# Designing a minibinder for a fibroblast growth factor

A phenylalanine stands out from a loop near the C-terminus of this fibroblast growth factor, offering its aromatic ring to a 93-residue minibinder. All structures and binding outcomes described here come from calculation, not from experiment.

Target sequence: GIMEIRSVSVGVVAIKSVNTGFYLAMNKKGKLYGTKEYNHNCKFKERIEENGYNTYASLKWKHKGRQMFVSLNGKGTPRRGHKTRRKHLSAHFLPMLTS

Starting binder: MTFEELLERVRRAAERGGSVRISAETDLASAVREETGRPPSRRELLRAAQHFQLAVILLVVEGRYVMDEQRAHEVDGDLVLDYAFDPSARAAR

Here is the predicted structure of the unmutated complex.
């Protein structure tokens, strides 16, 4: 495998590259980045949505009370978290479940 | 092909502003077989696709690439991941 999605508490995961050791992280401004230093920015709430896809939202950071999701914009560039929504398809990732 | 080689194909497309397609039934299945020694189950294949999507996100953010398109969709019953990158720019900080 090339990624490790590790449970850090109930419903909360960290997302790490096996090859590089980098964690996916989101800062308080909603910017996605990679870091080798595990910290609170690396924690995401994982949810299985009704369509079977997964979403990942910053555990710590919100924008005006709204969750900020791991997402790419319509052109595929990483979307700033404050411009994301749970139901936006660019925030949905293929499921591990459906066996 | 290995997962690392598949991710490198995406990275090379990102560097030159090209496009690349990763097929689950061919590319990802081959990578899983390289690791396990057997053809993947459906569950294993879907997990590989999800992990690959997240790996590409991390690749894009670390490299500051500008991606014109990202799509996960079915073609003739096969799941494919399509990526296209902007040849002219890196993402701003």
């Amino acid at each position: 495998g090339i990624m490790e999605i590790r449970s850090v508490s109930v419903g909360v995961v960290a997302i790490k590259s096996v090859n590089t050791g980098f964690y996916l992280a989101m800062n308080k401004k909603g910017k996605l980045y990679g870091t080798k230093e595990y910290n609170h920015n690396c924690k995401f709430k994982e949810r299985i949505e009704e369509n079977g896809y997964n979403t990942y939202a910053s555990l710590k950071w919100k924008h005006k009370g709204r969750q900020m999701f791991v997402s790419l914009n319509g052109k595929g560039t990483p979307r700033r978290g404050h411009k994301t929504r749970r139901k936006h398809l660019s925030a949905h990732f293929l499921p591990m479940l459906t066996s | 092909m290995t997962f690392e080689e598949l991710l490198e194909r995406v990275r090379r497309a990102a560097e030159r502003g090209g496009s690349v397609r990763i097929s689950a039934e061919t590319d990802l299945a081959s990578a899983v077989r390289e690791e396990t020694g057997r053809p993947p189950s459906r569950r294993e294949l879907l997990r590989a696709a999800q992990h690959f999507q997240l790996a590409v996100i991390l690749l894009v953010v670390e490299g500051r690439y500008v991606m014109d398109e990202q799509r996960a969709h079915e073609v003739d019953g096969d799941l494919v991941l399509d990526y296209a990158f902007d040849p002219s720019a890196r993402a701003a900080r």

That ring is target Phe93. The binder's third helix lies against it and also reaches target Ile2, Met3, Phe22 and Leu24. The first two helices meet the target's N-terminus, while a loop and the second strand run beside target Lys75 and Gly76.

Each round mutates the binder and compares the result with the baseline, the best design so far. Mutations carry forward only when they improve on it.

## The flanks and the third helix

Q: In round 1, what do Phe3Tyr and Glu69Arg do?

A: Predicted affinity stays about the same. In the first helix, tyrosine keeps the contact with target Ile2 and also reaches Gly1. In the second strand, Glu69 only grazes target Lys75, and arginine finds no lasting partner.

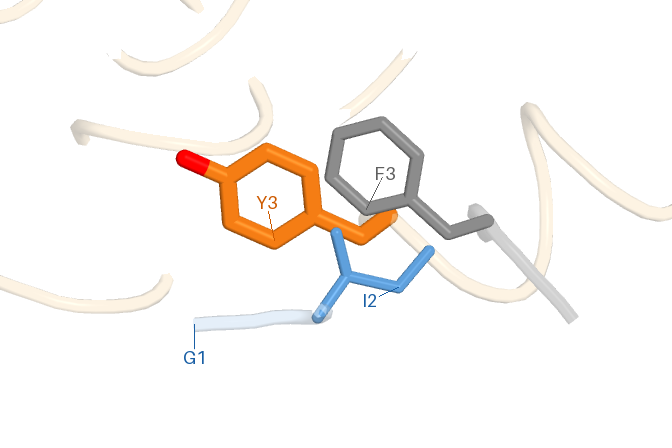
Phe3Tyr beside target Gly1 and Ile2, with the old side chain gray, the new one orange and target residues blue. Throughout, dashed lines are the polar contacts of just the one model drawn; the discussion ignores those that don't recur across predictions.

Q: How do Val61Thr and Glu62Tyr fare in round 2?

A: They are strongly disfavored by the calculation. At the end of the third helix, Val61 rests on target Leu32, Tyr33 and Pro78, and Glu62 on target Phe22 and Gly34. The variant cannot be placed reliably. A hydroxyl in a nonpolar patch or a crowded aromatic ring could be responsible.

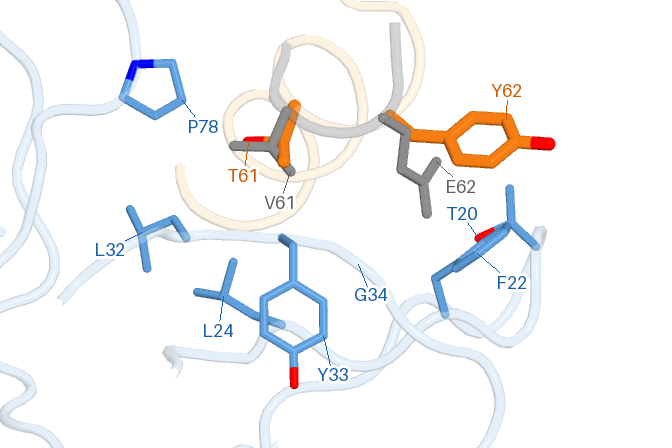
Val61Thr and Glu62Tyr with target Phe22, Leu32, Tyr33, Gly34 and Pro78.

Q: What follows from Ala72Ile in round 3?

A: The design comes out level with the baseline in the prediction. Neither side chain holds a contact from this second-strand position. Binder Leu54 picks up target Tyr56 and binder Met67 picks up target Leu72, without evident benefit.

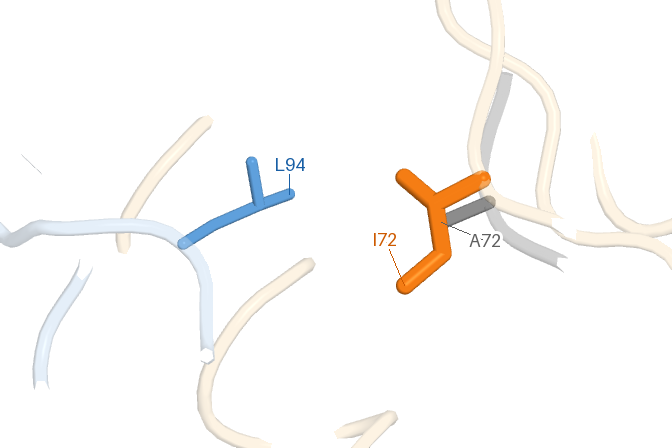
Ala72Ile with target Leu94.

Q: Round 4 pairs Ala55Leu with Asp68Asn. What happens?

A: Predicted affinity decreases. Ala55, in the third helix, sits against target Ile2 and Met3, and leucine extends to Ser17 as well. The binder shifts, its Glu35 and His51 lose hydrogen bonds to the target backbone, and position 68 loses its backbone bond to target Lys75. The larger leucine may push the helix out of place, although its effect is not isolated.

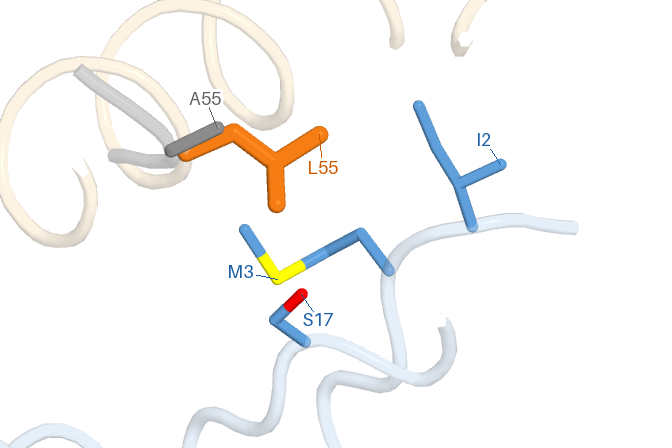
Ala55Leu with target Ile2, Met3 and Ser17.

Q: Where do Gln53Val and Arg93Trp leave the design in round 5?

A: It falls behind in the prediction. Binder Gln53 lies against target Phe93, which the shorter valine hardly reaches. At the binder's tail, tryptophan trades a faint touch on target Lys31 for packing on Pro78. Despite other gains, binder His51 loses its hydrogen bond to target Met3 and binder Leu54 its packing there, suggesting a less well seated helix.

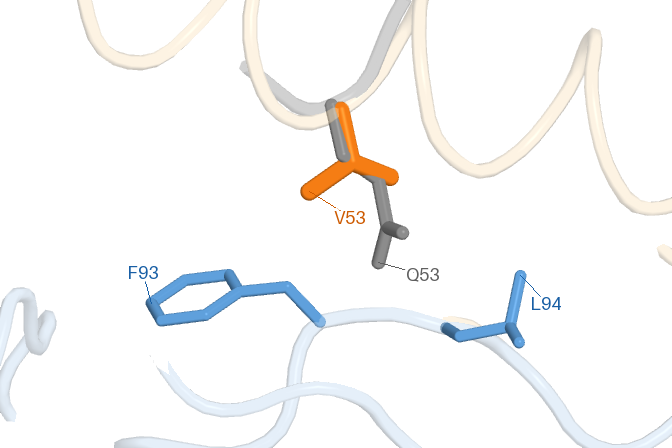
Gln53Val with target Phe93 and Leu94.

Q: What is the effect of Glu62Val and Met67Leu in round 6?

A: Predicted affinity increases, and both mutations enter the baseline. Val62 keeps the contact with target Phe22 but lets go of Gly34. In the loop, Leu67 preserves the packing and backbone hydrogen bond with target Gly76, while binder Leu54 gains target Tyr56. Valine plausibly suits the aromatic surface better than a carboxylate does, but either mutation could account for the gain.

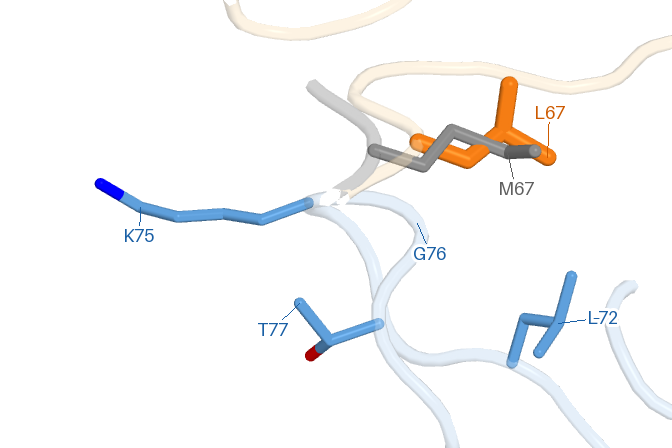
Met67Leu with target Leu72, Lys75, Gly76 and Thr77.

## The hydrophobic face and its polar borders

Q: Round 7 brings Leu54Asn and Val60Ala. How does the design respond?

A: By the model, it is far less likely to bind, and no dependable arrangement emerges. In the baseline, Leu54 nestles among target Ile5, Ile15, Tyr56 and Phe93, and Val60 covers target Pro78. A polar amide in that oily pocket and a shorter side chain over the proline probably both cost hydrophobic packing.

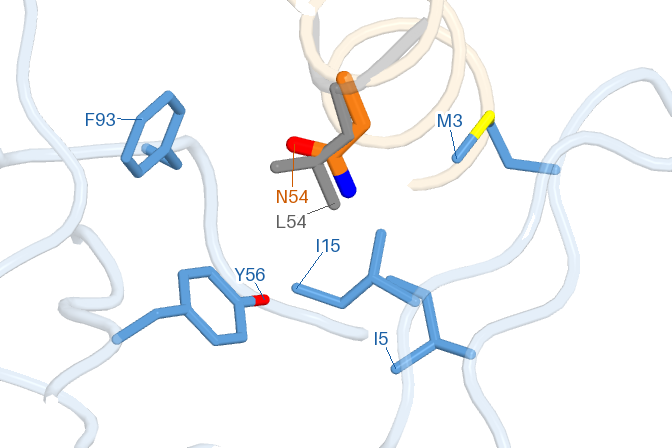
Leu54Asn, laid onto the earlier design's pose, with target Ile5, Ile15, Tyr56 and Phe93.

Q: What does Asp68Trp do alone in round 8?

A: The calculation has no real preference. The second strand loses its backbone hydrogen bond to target Lys75, and tryptophan merely brushes target Gly74, Lys75 and Gly76. That bond therefore seems dispensable, which points toward Ala55Leu as the likelier problem in round 4.

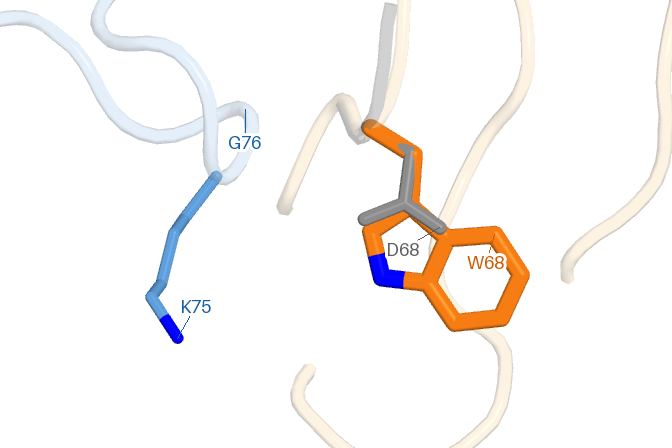
Asp68Trp with target Lys75 and Gly76.

Q: And Glu4Leu, in round 9?

A: This mutation is disfavored by the calculation. From the first helix, Glu4 touches target Asn19 and forms a hydrogen bond with it. Leucine keeps the touch and adds target Ile2, but its side chain cannot hydrogen bond. The extra packing apparently does not repay the loss of the polar group.

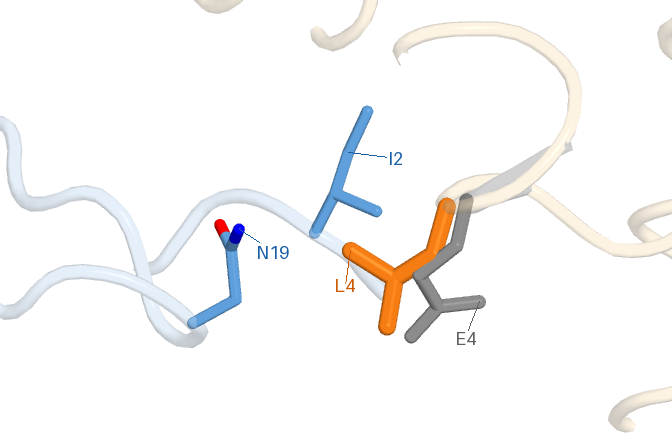
Glu4Leu with target Ile2 and Asn19.

Q: How do Glu44Tyr and Ala55Pro compare with the baseline in round 10?

A: Predicted affinity drops sharply, and the binder's placement becomes uncertain. Glu44 has no stable target partner, whereas Ala55 lies on target Ile2 and Met3. Proline lacks the backbone hydrogen that a helix needs, so distortion of the third helix is the likelier cause.

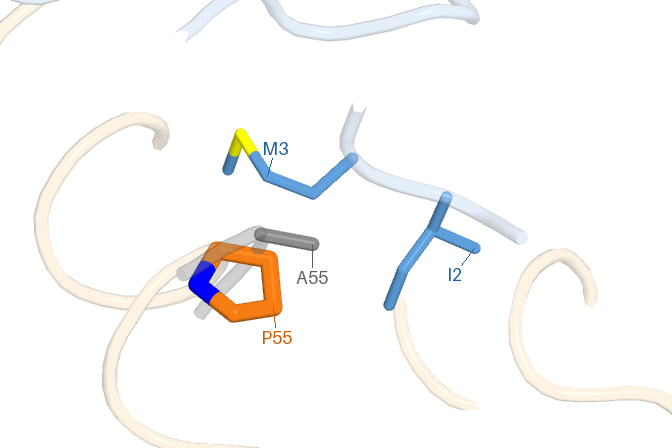
Ala55Pro with target Ile2 and Met3.

Q: What comes of Ile57Glu and Leu67Arg in round 11?

A: The pair comes out behind in the prediction. Position 57 in the third helix gives up target Leu24, Leu72 and Phe93, and position 67 gives up target Gly76. Binder Gln50 also loses its hydrogen bond to target Tyr56. Charged groups are costly to remove from water, which may explain why neither settles on the target here.

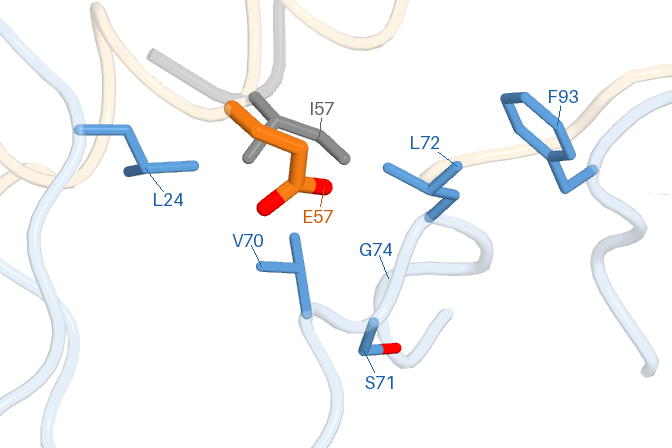
Ile57Glu with target Leu24, Leu72 and Phe93.

Q: Round 12 introduces His51Trp and Gln70Trp. What is the result?

A: The model rates binding as less likely. In the third helix, Trp51 still lies against target Met3 and Ile5 but lacks histidine's hydrogen bond to the Met3 backbone. In the second strand, Trp70 makes fuller contact with target Leu72. The missing bond or the bulk of either ring may outweigh that gain.

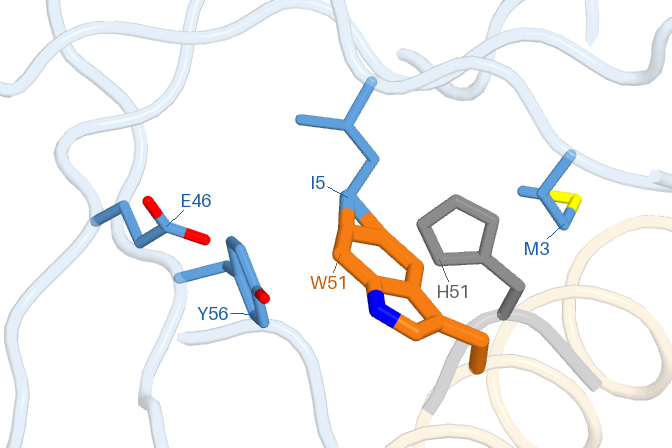
His51Trp with target Met3, Ile5, Glu46 and Tyr56.

## The outer helices

Q: What does Ala89Arg change in round 13?

A: It is favored by the calculation and joins the baseline. Neither alanine nor arginine keeps a target contact from this site in the fourth helix, so the contacts do not explain the improvement.

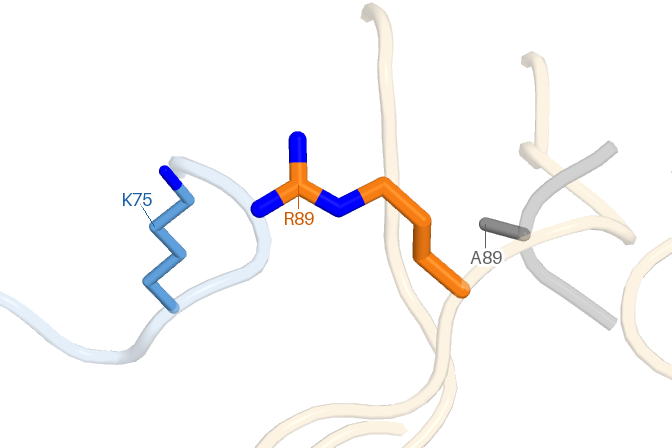
Ala89Arg with target Lys75.

Q: How does round 14 turn out, with Glu35Tyr and Ala49Phe?

A: Predicted affinity goes down. In the second helix, Tyr35 retains the hydrogen bond to the backbone of target Gly1 and adds packing there. In the third, position 49 swaps a glancing contact with target Leu94 for one with Phe93. Binder Leu7 also gains target Ile2, so the contacts offer no clear reason for the decline.

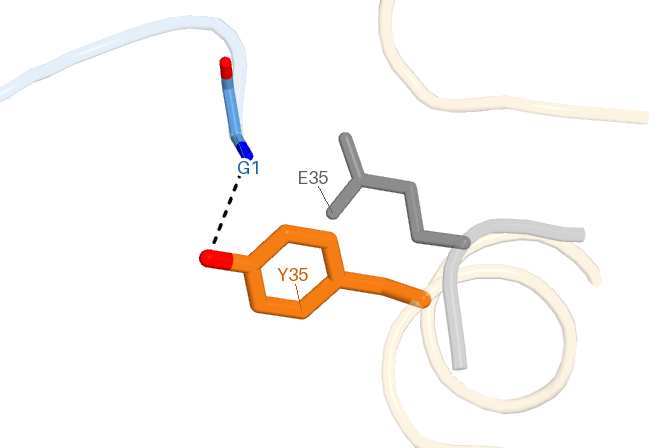
Glu35Tyr with target Gly1.

## Along the third helix

Q: What happens with Glu4Lys and Leu58Asp in round 15?

A: The design lands far behind in the prediction and adopts a different pose. Leu58 normally covers target Ser17, Phe22 and Leu24, but aspartate ends up by target Gly1 and Met3. Position 4 loses its contact with target Ile2. A carboxylate probably suits the largely nonpolar patch poorly, though the charge reversal at position 4 may contribute.

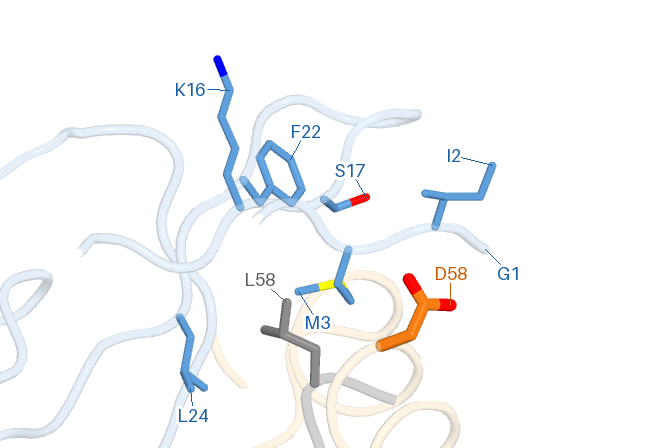
Leu58Asp with target Gly1, Met3, Ser17, Phe22 and Leu24.

Q: Round 16 combines Ala55Tyr and Leu67Arg. How do they fare?

A: The calculation disfavors them heavily. Tyr55 forms hydrogen bonds to the backbone of target Met3, Glu4 and Lys16. Arg67 engages target Leu72 and Gly76, where leucine now only skims Leu72. However, binder Glu35 loses its bond to target Gly1, and binder positions 52 and 55 leave target Ile2. As in round 4, bulk at position 55 may pry the binder from the target's N-terminus.

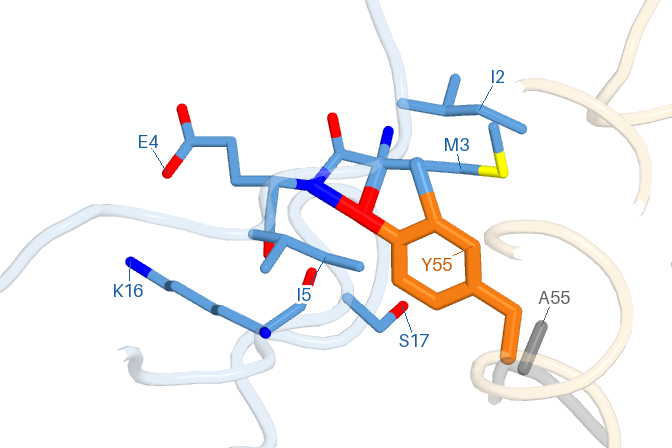
Ala55Tyr with target Ile2, Met3, Glu4, Lys16 and Ser17.

Q: What do Glu35Thr and Leu54Trp do in round 17?

A: Binding becomes much less likely, by the model, which finds no trustworthy pose. Tryptophan is hydrophobic but may be too large for leucine's place among target Ile5, Ile15, Tyr56 and Phe93. Threonine may also be too short to reproduce glutamate's hydrogen bond to target Gly1.

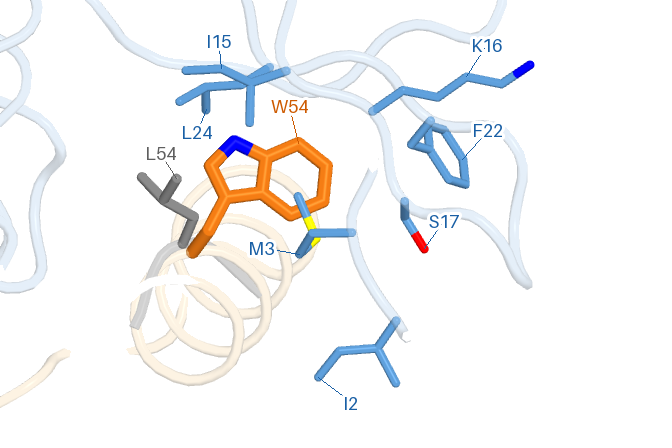
Leu54Trp, laid onto the earlier design's pose, with target Met3, Ile15, Ser17 and Leu24.

Q: Where do Arg42Asp and His51Leu take the design in round 18?

A: It comes out ahead in the prediction, and both mutations are kept. His51 touches target Met3 and Ile5, while leucine keeps only Ile5. Asp42 lightly meets target Leu89, where arginine had no steady partner. The pose shifts: binder Arg43 bonds to the backbone of target Glu50, binder Leu46 gains target Asn51 and Tyr53, and binder Leu54 and Ile57 leave target Phe93. Closer engagement at the start of the helix may explain the gain, which cannot be assigned to either mutation alone.

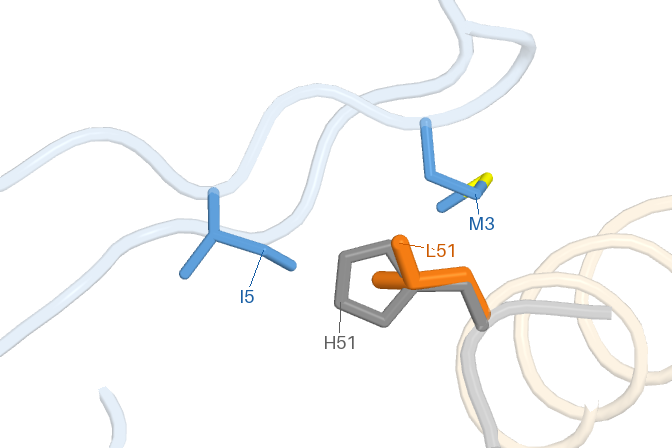
His51Leu, with the old binder laid onto the new pose, beside target Met3 and Ile5.

## The whole interface

The best design is that of round 18, which carries Arg42Asp, His51Leu, Glu62Val, Met67Leu and Ala89Arg. It comes out far ahead of the starting binder in the prediction, and its interface is modelled with confidence.

Final binder: MTFEELLERVRRAAERGGSVRISAETDLASAVREETGRPPSDRELLRAAQLFQLAVILLVVVGRYVLDEQRAHEVDGDLVLDYAFDPSRRAAR

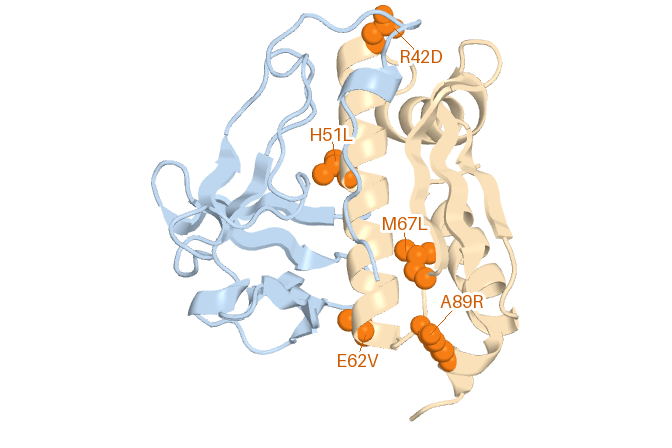
The final complex, with the target pale blue, the binder pale orange and side chains that differ from the start as orange spheres.

The predictions favor a binder whose third helix presents medium-sized aliphatic side chains. In the final model, Leu51 meets target Ile5, Ile57 meets target Met96 and Leu97, and Leu58, Val61 and Val62 cover the patch around target Phe22, Leu24 and Tyr33. Target Phe93 is surrounded by binder Ala49, Gln53, Ala72 and Leu79. Near the start of the helix, Leu46 lies on target Tyr53 and Leu89, while the binder's polar Arg43, Arg47, Gln50 and Gln53 supply hydrogen bonds along the target stretch from Glu50 to Tyr56.

Near the target's N-terminus, the calculations favor a small alanine at binder position 55 and glutamates at positions 4 and 35. Leucine remains the best-supported choice at binder position 54, although it is not among the final pose's main contacts.

What they disfavor in the binder is negative charge at 57 or 58, a polar or oversized residue at 54, and bulk or proline at 55. These warnings come from paired mutations and remain inferences. Added contacts alone are a poor guide, since several variants gain them and still lose predicted affinity.